# Reading a nanobody interface on a phage portal protein

The target is a Clostridium phage portal protein, possibly one domain of it: MVNFNERDVLKNKFFTLWFNNEEKATVLTAKATSSLKTQKIPIAGQLGEPSIPIGSEGTGSLSFYKIIDDTLNKDINDCIKAGQPFKFDLIGELENKDTGGSYRVIIENCQITSFEVLNIDITSTDVVKQSYDFEYNPDDVTVE

The starting binder is a nanobody: EVQLVESGGGLVQAGGSLRLSCVASGILSISLRQAWYRQPPGNERDWVATILFDRTEYADSVKGRFTVSRDNAKNTLYLQMNSLEPEDTATYYCWDKRDDIWGQGTLVTVSS

Predicted starting complex, target first:
Amino acid sequence: MVNFNERDVLKNKFFTLWFNNEEKATVLTAKATSSLKTQKIPIAGQLGEPSIPIGSEGTGSLSFYKIIDDTLNKDINDCIKAGQPFKFDLIGELENKDTGGSYRVIIENCQITSFEVLNIDITSTDVVKQSYDFEYNPDDVTVE
Amino acid sequence: EVQLVESGGGLVQAGGSLRLSCVASGILSISLRQAWYRQPPGNERDWVATILFDRTEYADSVKGRFTVSRDNAKNTLYLQMNSLEPEDTATYYCWDKRDDIWGQGTLVTVSS
């Protein structure tokens, strides 16, 4: 039986994101998923096949409110023109303000895999948003 | 094509201080994880200090005497070296985890 106090639950609204050394107060969504790859092996005399790990991969996505002075899309595009990947480090921190507990994830060497060059609807009254997809090596993840 | 350039090395008397600088240039941002290494004459390259975002770690031989810091606006990594000893004589290199990039090194000589 798992026992917990409801006050110990982390809440999304106390989330801080750093993109490299810059706190991104405009963040809307952040997700990073490490997928474990396994291979089943038969063992003589057993009906079940246990699994062993054979690798892992990391993928994620970010979205922000778009601001006029943001140079990120220009920087990514400059890397593309130079034939170079755009890499960045990511830090996400959830904090429980009631207990002072926290959960921090550091992902080093993220690489942008897609970004929106242009996504405008002049008929919309919504604030303009910007989305990015990225990959990373799960070995570069630190969880605290 | 990120480049790291160290500076600030030189000859100093034992007990003295030096501050090394490592300036990064290029179109990519530098990583949150940067480090200083040193290579004493005729020996292997040894780790000295690491900075990761807001945390620092030091080799036991330099704890309390050396301080690593970073100025993100200038893309510059620093190593403040105090209470220098002759055993600190080495070529000091900065390192950036993104693409495993090294500088050319700066020589520090500590005389008795």

Numbering runs sequentially along each chain, without an antibody scheme. The site is mostly strands and loops, with the target's Trp18 and Ile91 lying among charged residues such as Lys87, Asp89, Arg104 and Glu108. All structures and outcomes here are computed, so real binding may differ. Each step edits the current lead, initially the starting nanobody.

## CDR1 and its neighbours

Step 1 is Leu28Gly + Leu32Ile. The binder's Leu28 grazes target Cys79 and Pro85, while Leu32 rests on target Asn20, Asn21, Asp89 and Ile91. Where does this variant stand against the current lead?

Prediction: Ahead, and both replacements carry forward. Ile32 keeps most of leucine's contacts, including a backbone hydrogen bond to Asp89. New hydrogen bonds join binder Ile27 to target Gln84 and binder Arg70 to Asn21. Glycine's flexibility may help the loop settle, though neither replacement is tested alone.

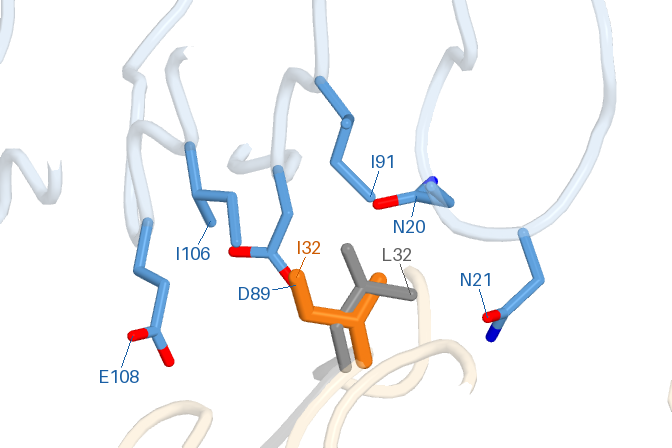
Leu32Ile near target Asn20, Asp89 and Ile91, with the old side chain gray, the new one orange and target residues blue. Here and below, any dashes link polar atoms that lie close in one sampled model; some don't hold up in repeat predictions, and the text doesn't count them.

Step 2 is Ser31Thr + Phe53Trp. Ser31 hydrogen-bonds to target Asp89, and Phe53, in CDR2, lies against target Trp18, Ile91 and Arg104. Does the variant lose affinity?

Prediction: Yes, a great deal. Thr31 bonds through its backbone to target Asn21 instead, and Trp53 trades Arg104 for Asn21. Both hydrogen bonds gained in step 1 disappear, suggesting that the larger side chains shift the loops.

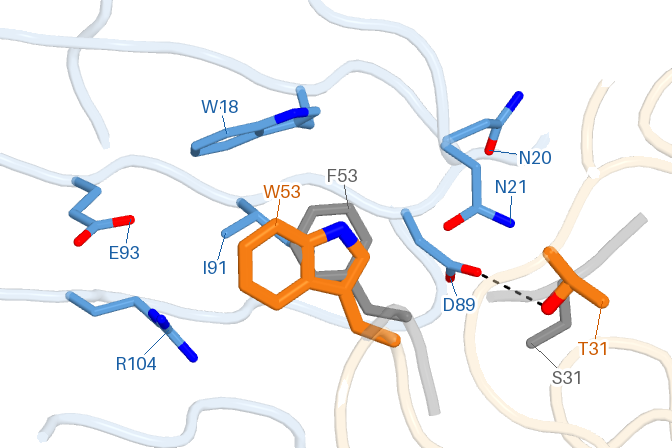
Ser31Thr + Phe53Trp near target Trp18, Asn21, Asp89 and Ile91.

Step 3 is Ser29Phe + Arg98His. Ser29 hydrogen-bonds to the backbone of target Lys87. Arg98, in CDR3, covers target Lys87 and Phe88, hydrogen-bonds to Asn20 and Asn109, and forms a salt bridge with Asp89. How would you rate this change for binding?

Prediction: Harmful, most likely. Phe29 finds target Asn20, Asp75 and Phe86 but cannot make serine's bond. His98 keeps a hydrogen bond to Asp89, yet is probably too short and too weakly charged to replace arginine's network.

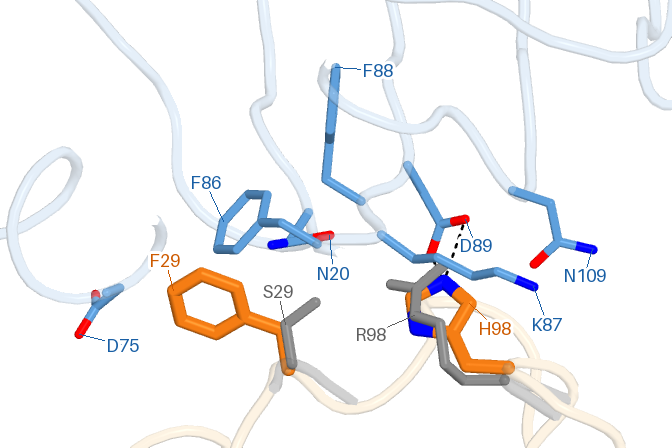
Ser29Phe + Arg98His near target Asn20, Phe86, Lys87 and Asp89.

## Around the target's Ile91 and Asp89

Step 4 is Phe53Gln + Arg98Tyr, replacing the binder's ring on target Trp18 and its salt bridge to Asp89. Is this an upgrade for binding?

Prediction: No, it is a large downgrade. Gln53 hydrogen-bonds to target Arg104 but leaves Trp18, and binder Asp54 loses its salt bridge to Arg104. Tyr98 bonds to target Phe88 and Asp89, but these neutral contacts apparently cannot make up for the lost ring and charge pairs.

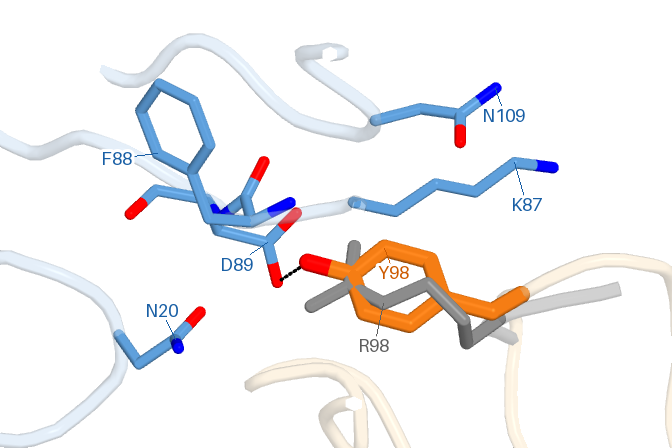
Arg98Tyr near target Lys87, Phe88, Asp89 and Asn109.

Step 5 is Phe53Leu + Arg98Phe, at the same binder positions facing target Trp18 and Asp89. Where does this greasier pair stand against the current lead?

Prediction: Behind. Leu53 reaches only target Asn21 and Ile91, and the Asp54 salt bridge again breaks. Phe98 covers target Lys87, Phe88 and Asp89 without polar bonds. Hydrophobic bulk alone seems insufficient.

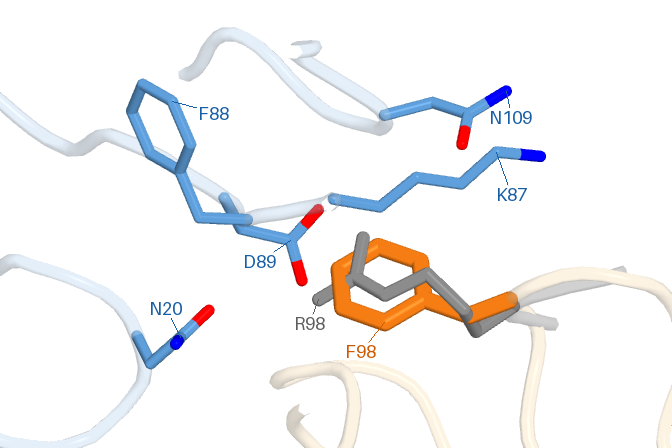
Arg98Phe near target Lys87, Phe88 and Asp89.

Step 6 is Ser29Pro + Ser31Phe. These binder serines hydrogen-bond to target Lys87 and Asp89, respectively. Is affinity lost?

Prediction: Yes, heavily. Pro29 rests on target Asn20, while Phe31 only brushes Asn21 and Asp89. Both bonds vanish, as do those from binder Glu1 and Ile27 to target Gln84. Losing the hydroxyls and stiffening the backbone may unseat CDR1.

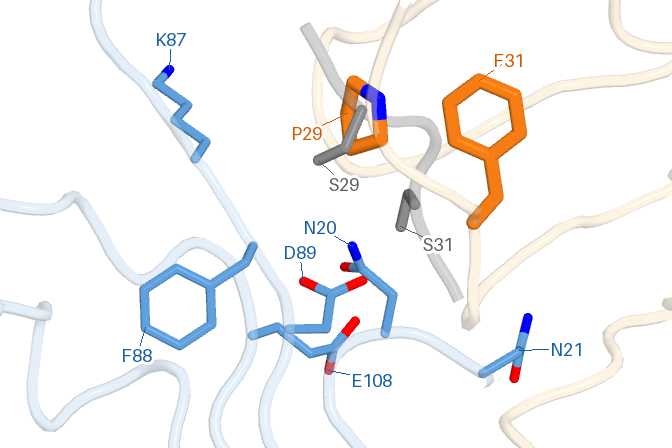
Ser29Pro + Ser31Phe near target Asn20, Asn21, Lys87 and Asp89.

Step 7 is Ile32Phe + Arg98Lys. Ile32 sits on target Asn20, Asp89 and Ile91, and Arg98 pairs with that same aspartate. How does this change rate for binding?

Prediction: Very harmful, most likely. Phe32 adds target Asn21 and Leu90, but binder Ile27 loses its hold on Cys79 and Gln84. Lys98 stays positive yet misses Asp89 and Asn109. The ring may crowd the interface, and lysine lacks arginine's broad bonding tip.

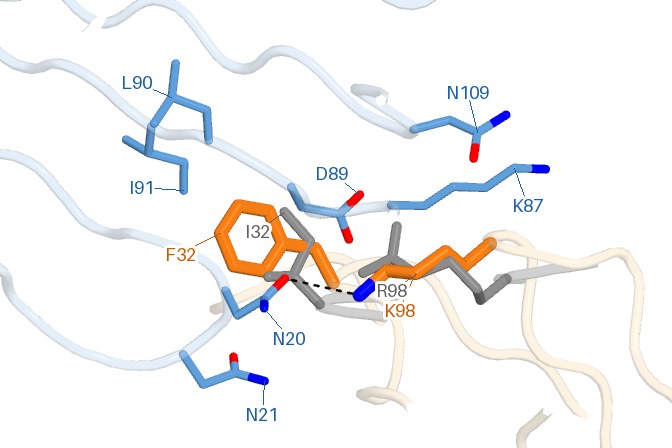
Ile32Phe + Arg98Lys near target Asn20, Asp89, Leu90 and Ile91.

## CDR2 and the rim of the site

Step 8 is Phe53Tyr + Asp54Asn. Phe53 touches target Trp18, Ile91 and Arg104, and Asp54 pairs with that arginine. Do these modest changes upgrade binding?

Prediction: No, they downgrade it. Tyr53 hydrogen-bonds to Arg104 but leaves Trp18, and neutral Asn54 has no lasting partner. Either loss could be responsible.

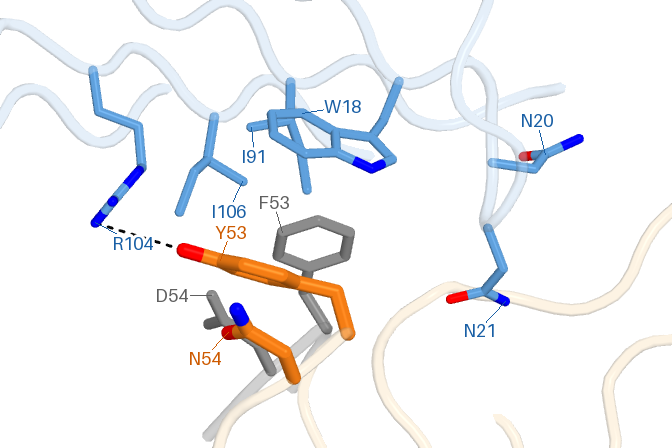
Phe53Tyr + Asp54Asn near target Trp18, Ile91 and Arg104.

Step 9 is Leu52Trp + Asp99Glu. Leu52 only skims target Glu108, while Asp99 forms a salt bridge with target Lys87. Where does the variant stand against the current lead?

Prediction: Ahead, so both replacements are kept. Trp52 settles on target Ile106 and Thr142, and Glu99 preserves the salt bridge. The broad ring plausibly covers surface that leucine leaves unused, although glutamate's longer reach may also contribute.

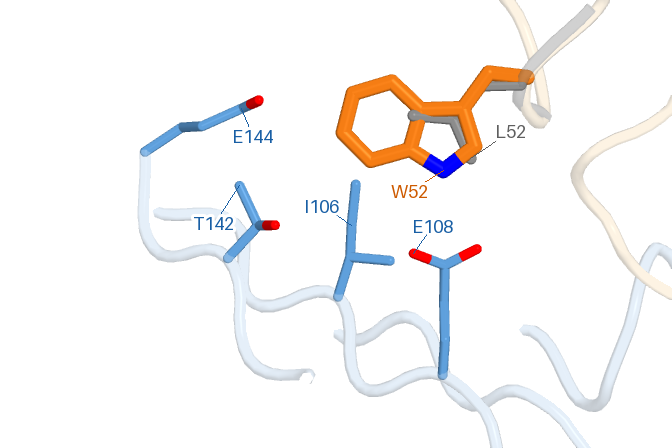
Leu52Trp near target Ile106, Glu108 and Thr142.

Step 10 is Gly28Arg + Ser29Gly. Gly28 lightly touches target Cys79 and Gln84, and Ser29 bonds to the target's Lys87 backbone. Does the variant lose affinity?

Prediction: Yes. Arg28 lies along target Cys79, Phe86 and Lys87 and bonds to the Pro85 backbone. However, Gly29 loses serine's bond, and both links to Gln84 go. The new contacts seem to come at the expense of the loop's seating.

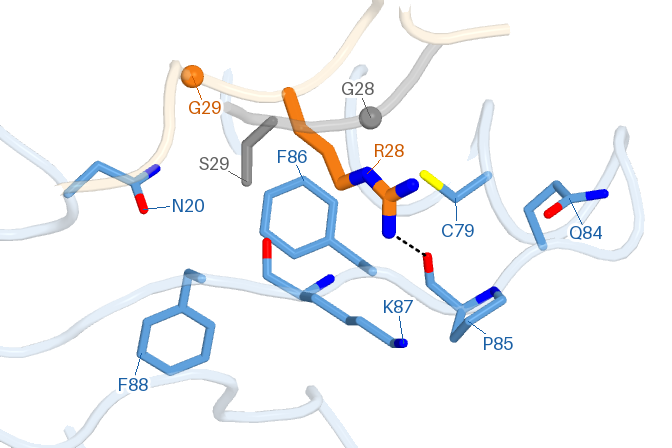
Gly28Arg + Ser29Gly near target Cys79, Gln84, Pro85 and Lys87.

Step 11 is Ser31His + Glu99Asp. Ser31 bonds to target Asp89, and Glu99 pairs with target Lys87. How would you rate the effect on binding?

Prediction: Probably harmful. His31 bonds to both Asp89 and target Glu108, and Asp99 keeps the salt bridge. But binder Arg33 loses its pairing with Glu108, and Trp52 leaves target Thr142. Histidine may be displacing useful neighbours, though the shorter acid could share the cost.

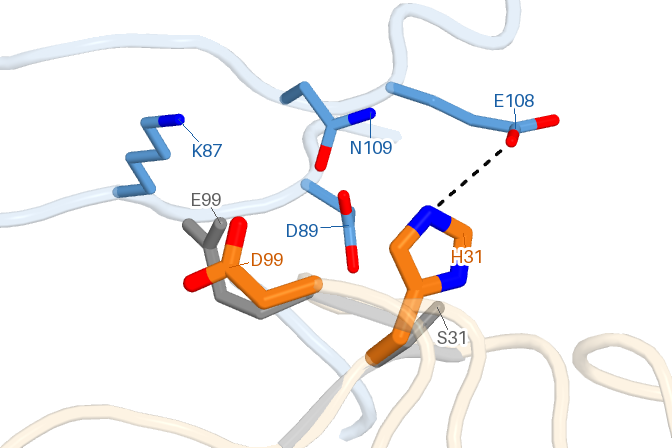
Ser31His + Glu99Asp near target Lys87, Asp89 and Glu108.

## Across CDR1 and CDR2

Step 12 is Ser29Asn + Ile30Arg. Ser29 bonds to target Lys87, while Ile30 has only glancing contact with target Asn20 and Asp89. Is this an upgrade for binding?

Prediction: No, it is a downgrade. Asn29 keeps the Lys87 bond, and Arg30 gains nothing. Binder Ile27 loses target Asp78 and Gln84, and Ser31 loses Asp89, so preserving one bond apparently does not preserve the loop's fit.

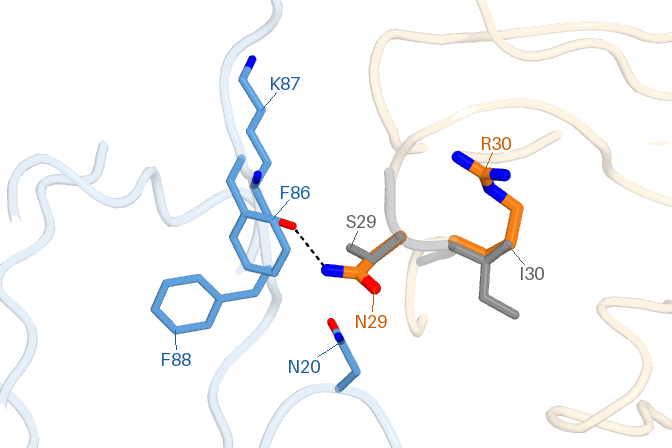
Ser29Asn + Ile30Arg near target Asn20, Phe86 and Lys87.

Step 13 is Ile27Val + Phe53Arg. Ile27 leans on target Asp78, Cys79 and Ala82 and bonds to Gln84, while Phe53 lies beside target Arg104. Where does the variant stand against the current lead?

Prediction: Far behind. Val27 loses Ala82 and Gln84. Arg53 still touches target Trp18 and Ile91 but brings a positive charge near Arg104. Repulsion probably compounds a looser CDR1.

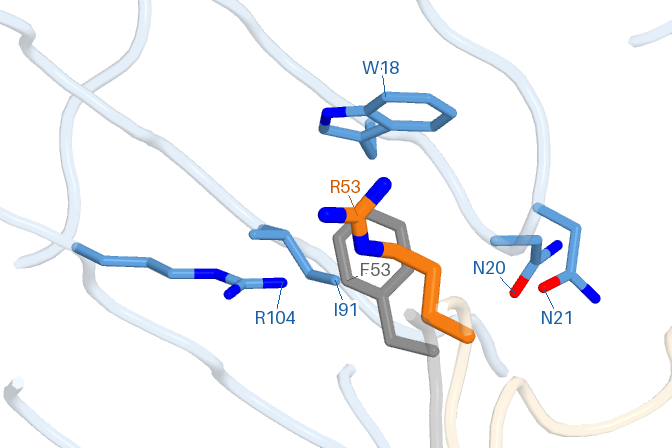
Phe53Arg near target Trp18, Ile91 and Arg104.

Step 14 is Ser29Asp + Arg55Gly. Ser29 holds the target's Lys87 backbone, and Arg55 pairs with target Glu144 while sitting near the like-charged Arg104. Is affinity lost?

Prediction: Yes, by a wide margin. Asp29 merely touches target Asn20, and CDR1 loses its bonds to Lys87, Gln84 and Asp89. Gly55 makes no stable contact. Any relief from repulsion seems outweighed by these losses.

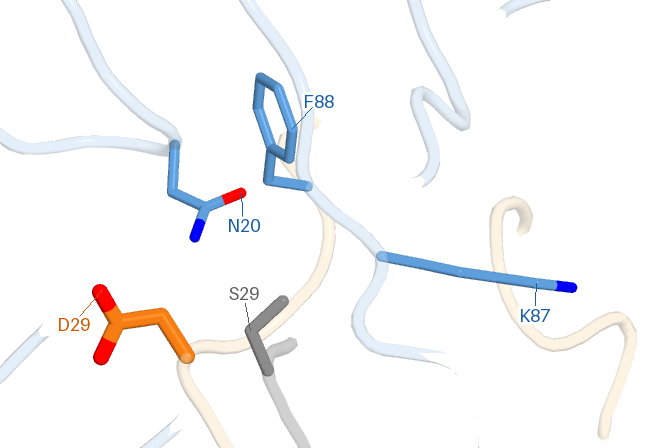
Ser29Asp near target Asn20, Lys87 and Phe88.

Step 15 is Ile32Leu + Trp52Leu, restoring two starting residues. Ile32 now spans target Asn20, Asn21, Asp89, Ile91 and Glu108, and Trp52 covers target Ile106 and Thr142. How does this change rate for binding?

Prediction: Strongly harmful, most likely. Leu32 loses Glu108, Leu52 only grazes Ile106 and Glu108, and binder Ile27 slips from target Asp78, Cys79 and Gln84. Since Gly28 and Glu99 remain, at least one of Ile32 and Trp52 appears important.

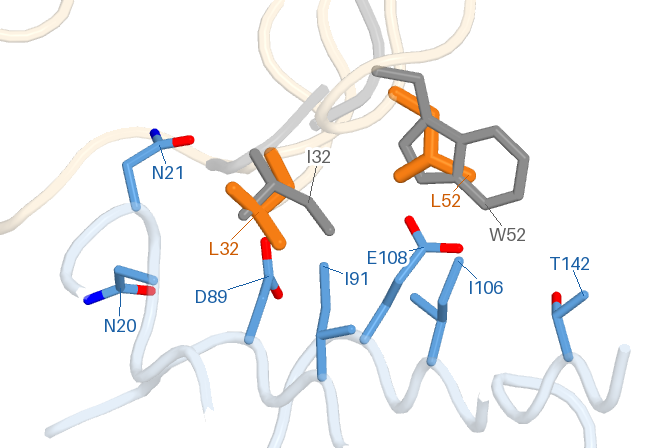
Ile32Leu + Trp52Leu near target Asp89, Ile91, Ile106 and Thr142.

## The whole interface

The best design comes from step 9, carries Leu28Gly + Leu32Ile + Leu52Trp + Asp99Glu, and is predicted to bind far better than the start, with a confidently modelled interface: EVQLVESGGGLVQAGGSLRLSCVASGIGSISIRQAWYRQPPGNERDWVATIWFDRTEYADSVKGRFTVSRDNAKNTLYLQMNSLEPEDTATYYCWDKREDIWGQGTLVTVSS

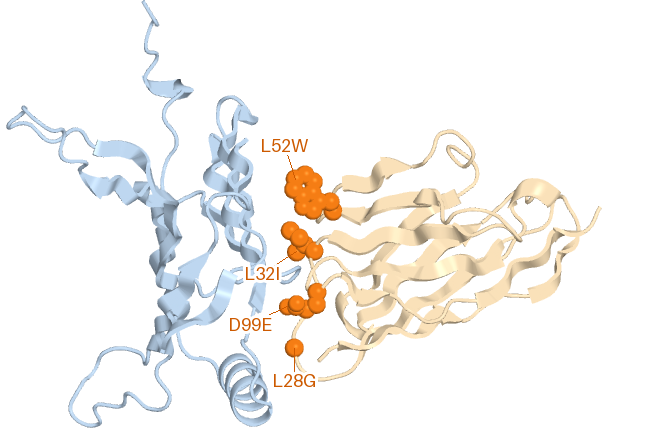
The final complex, with the target pale blue, the binder pale orange and side chains that differ from the start as orange spheres.

The predictions favor three hydrophobic contacts from the binder: isoleucine at 32 against target Asp89 and Ile91, tryptophan at 52 on Ile106 and Thr142, and phenylalanine at 53 on Trp18, Ile91 and Arg104. In CDR1, they favor Ile27 against the target's helix, glycine at 28, and small serines at 29 and 31 bonding to target Lys87 and Asp89.

Around these, they favor matched charges: binder Arg98 with target Asp89, Glu99 with Lys87, Asp54 with Arg104, Arg55 with Glu144, and Arg33 and Lys97 with Glu108.

Because replacements come in pairs, individual preferences remain inferences. Still, every variant that alters binder Ser29, Ser31, Phe53 or Arg98 is predicted to bind less well, even with a close chemical relative. The predictions argue against crowding CDR1, adding positive charge beside target Arg104, and buying extra contacts at the cost of established bonds.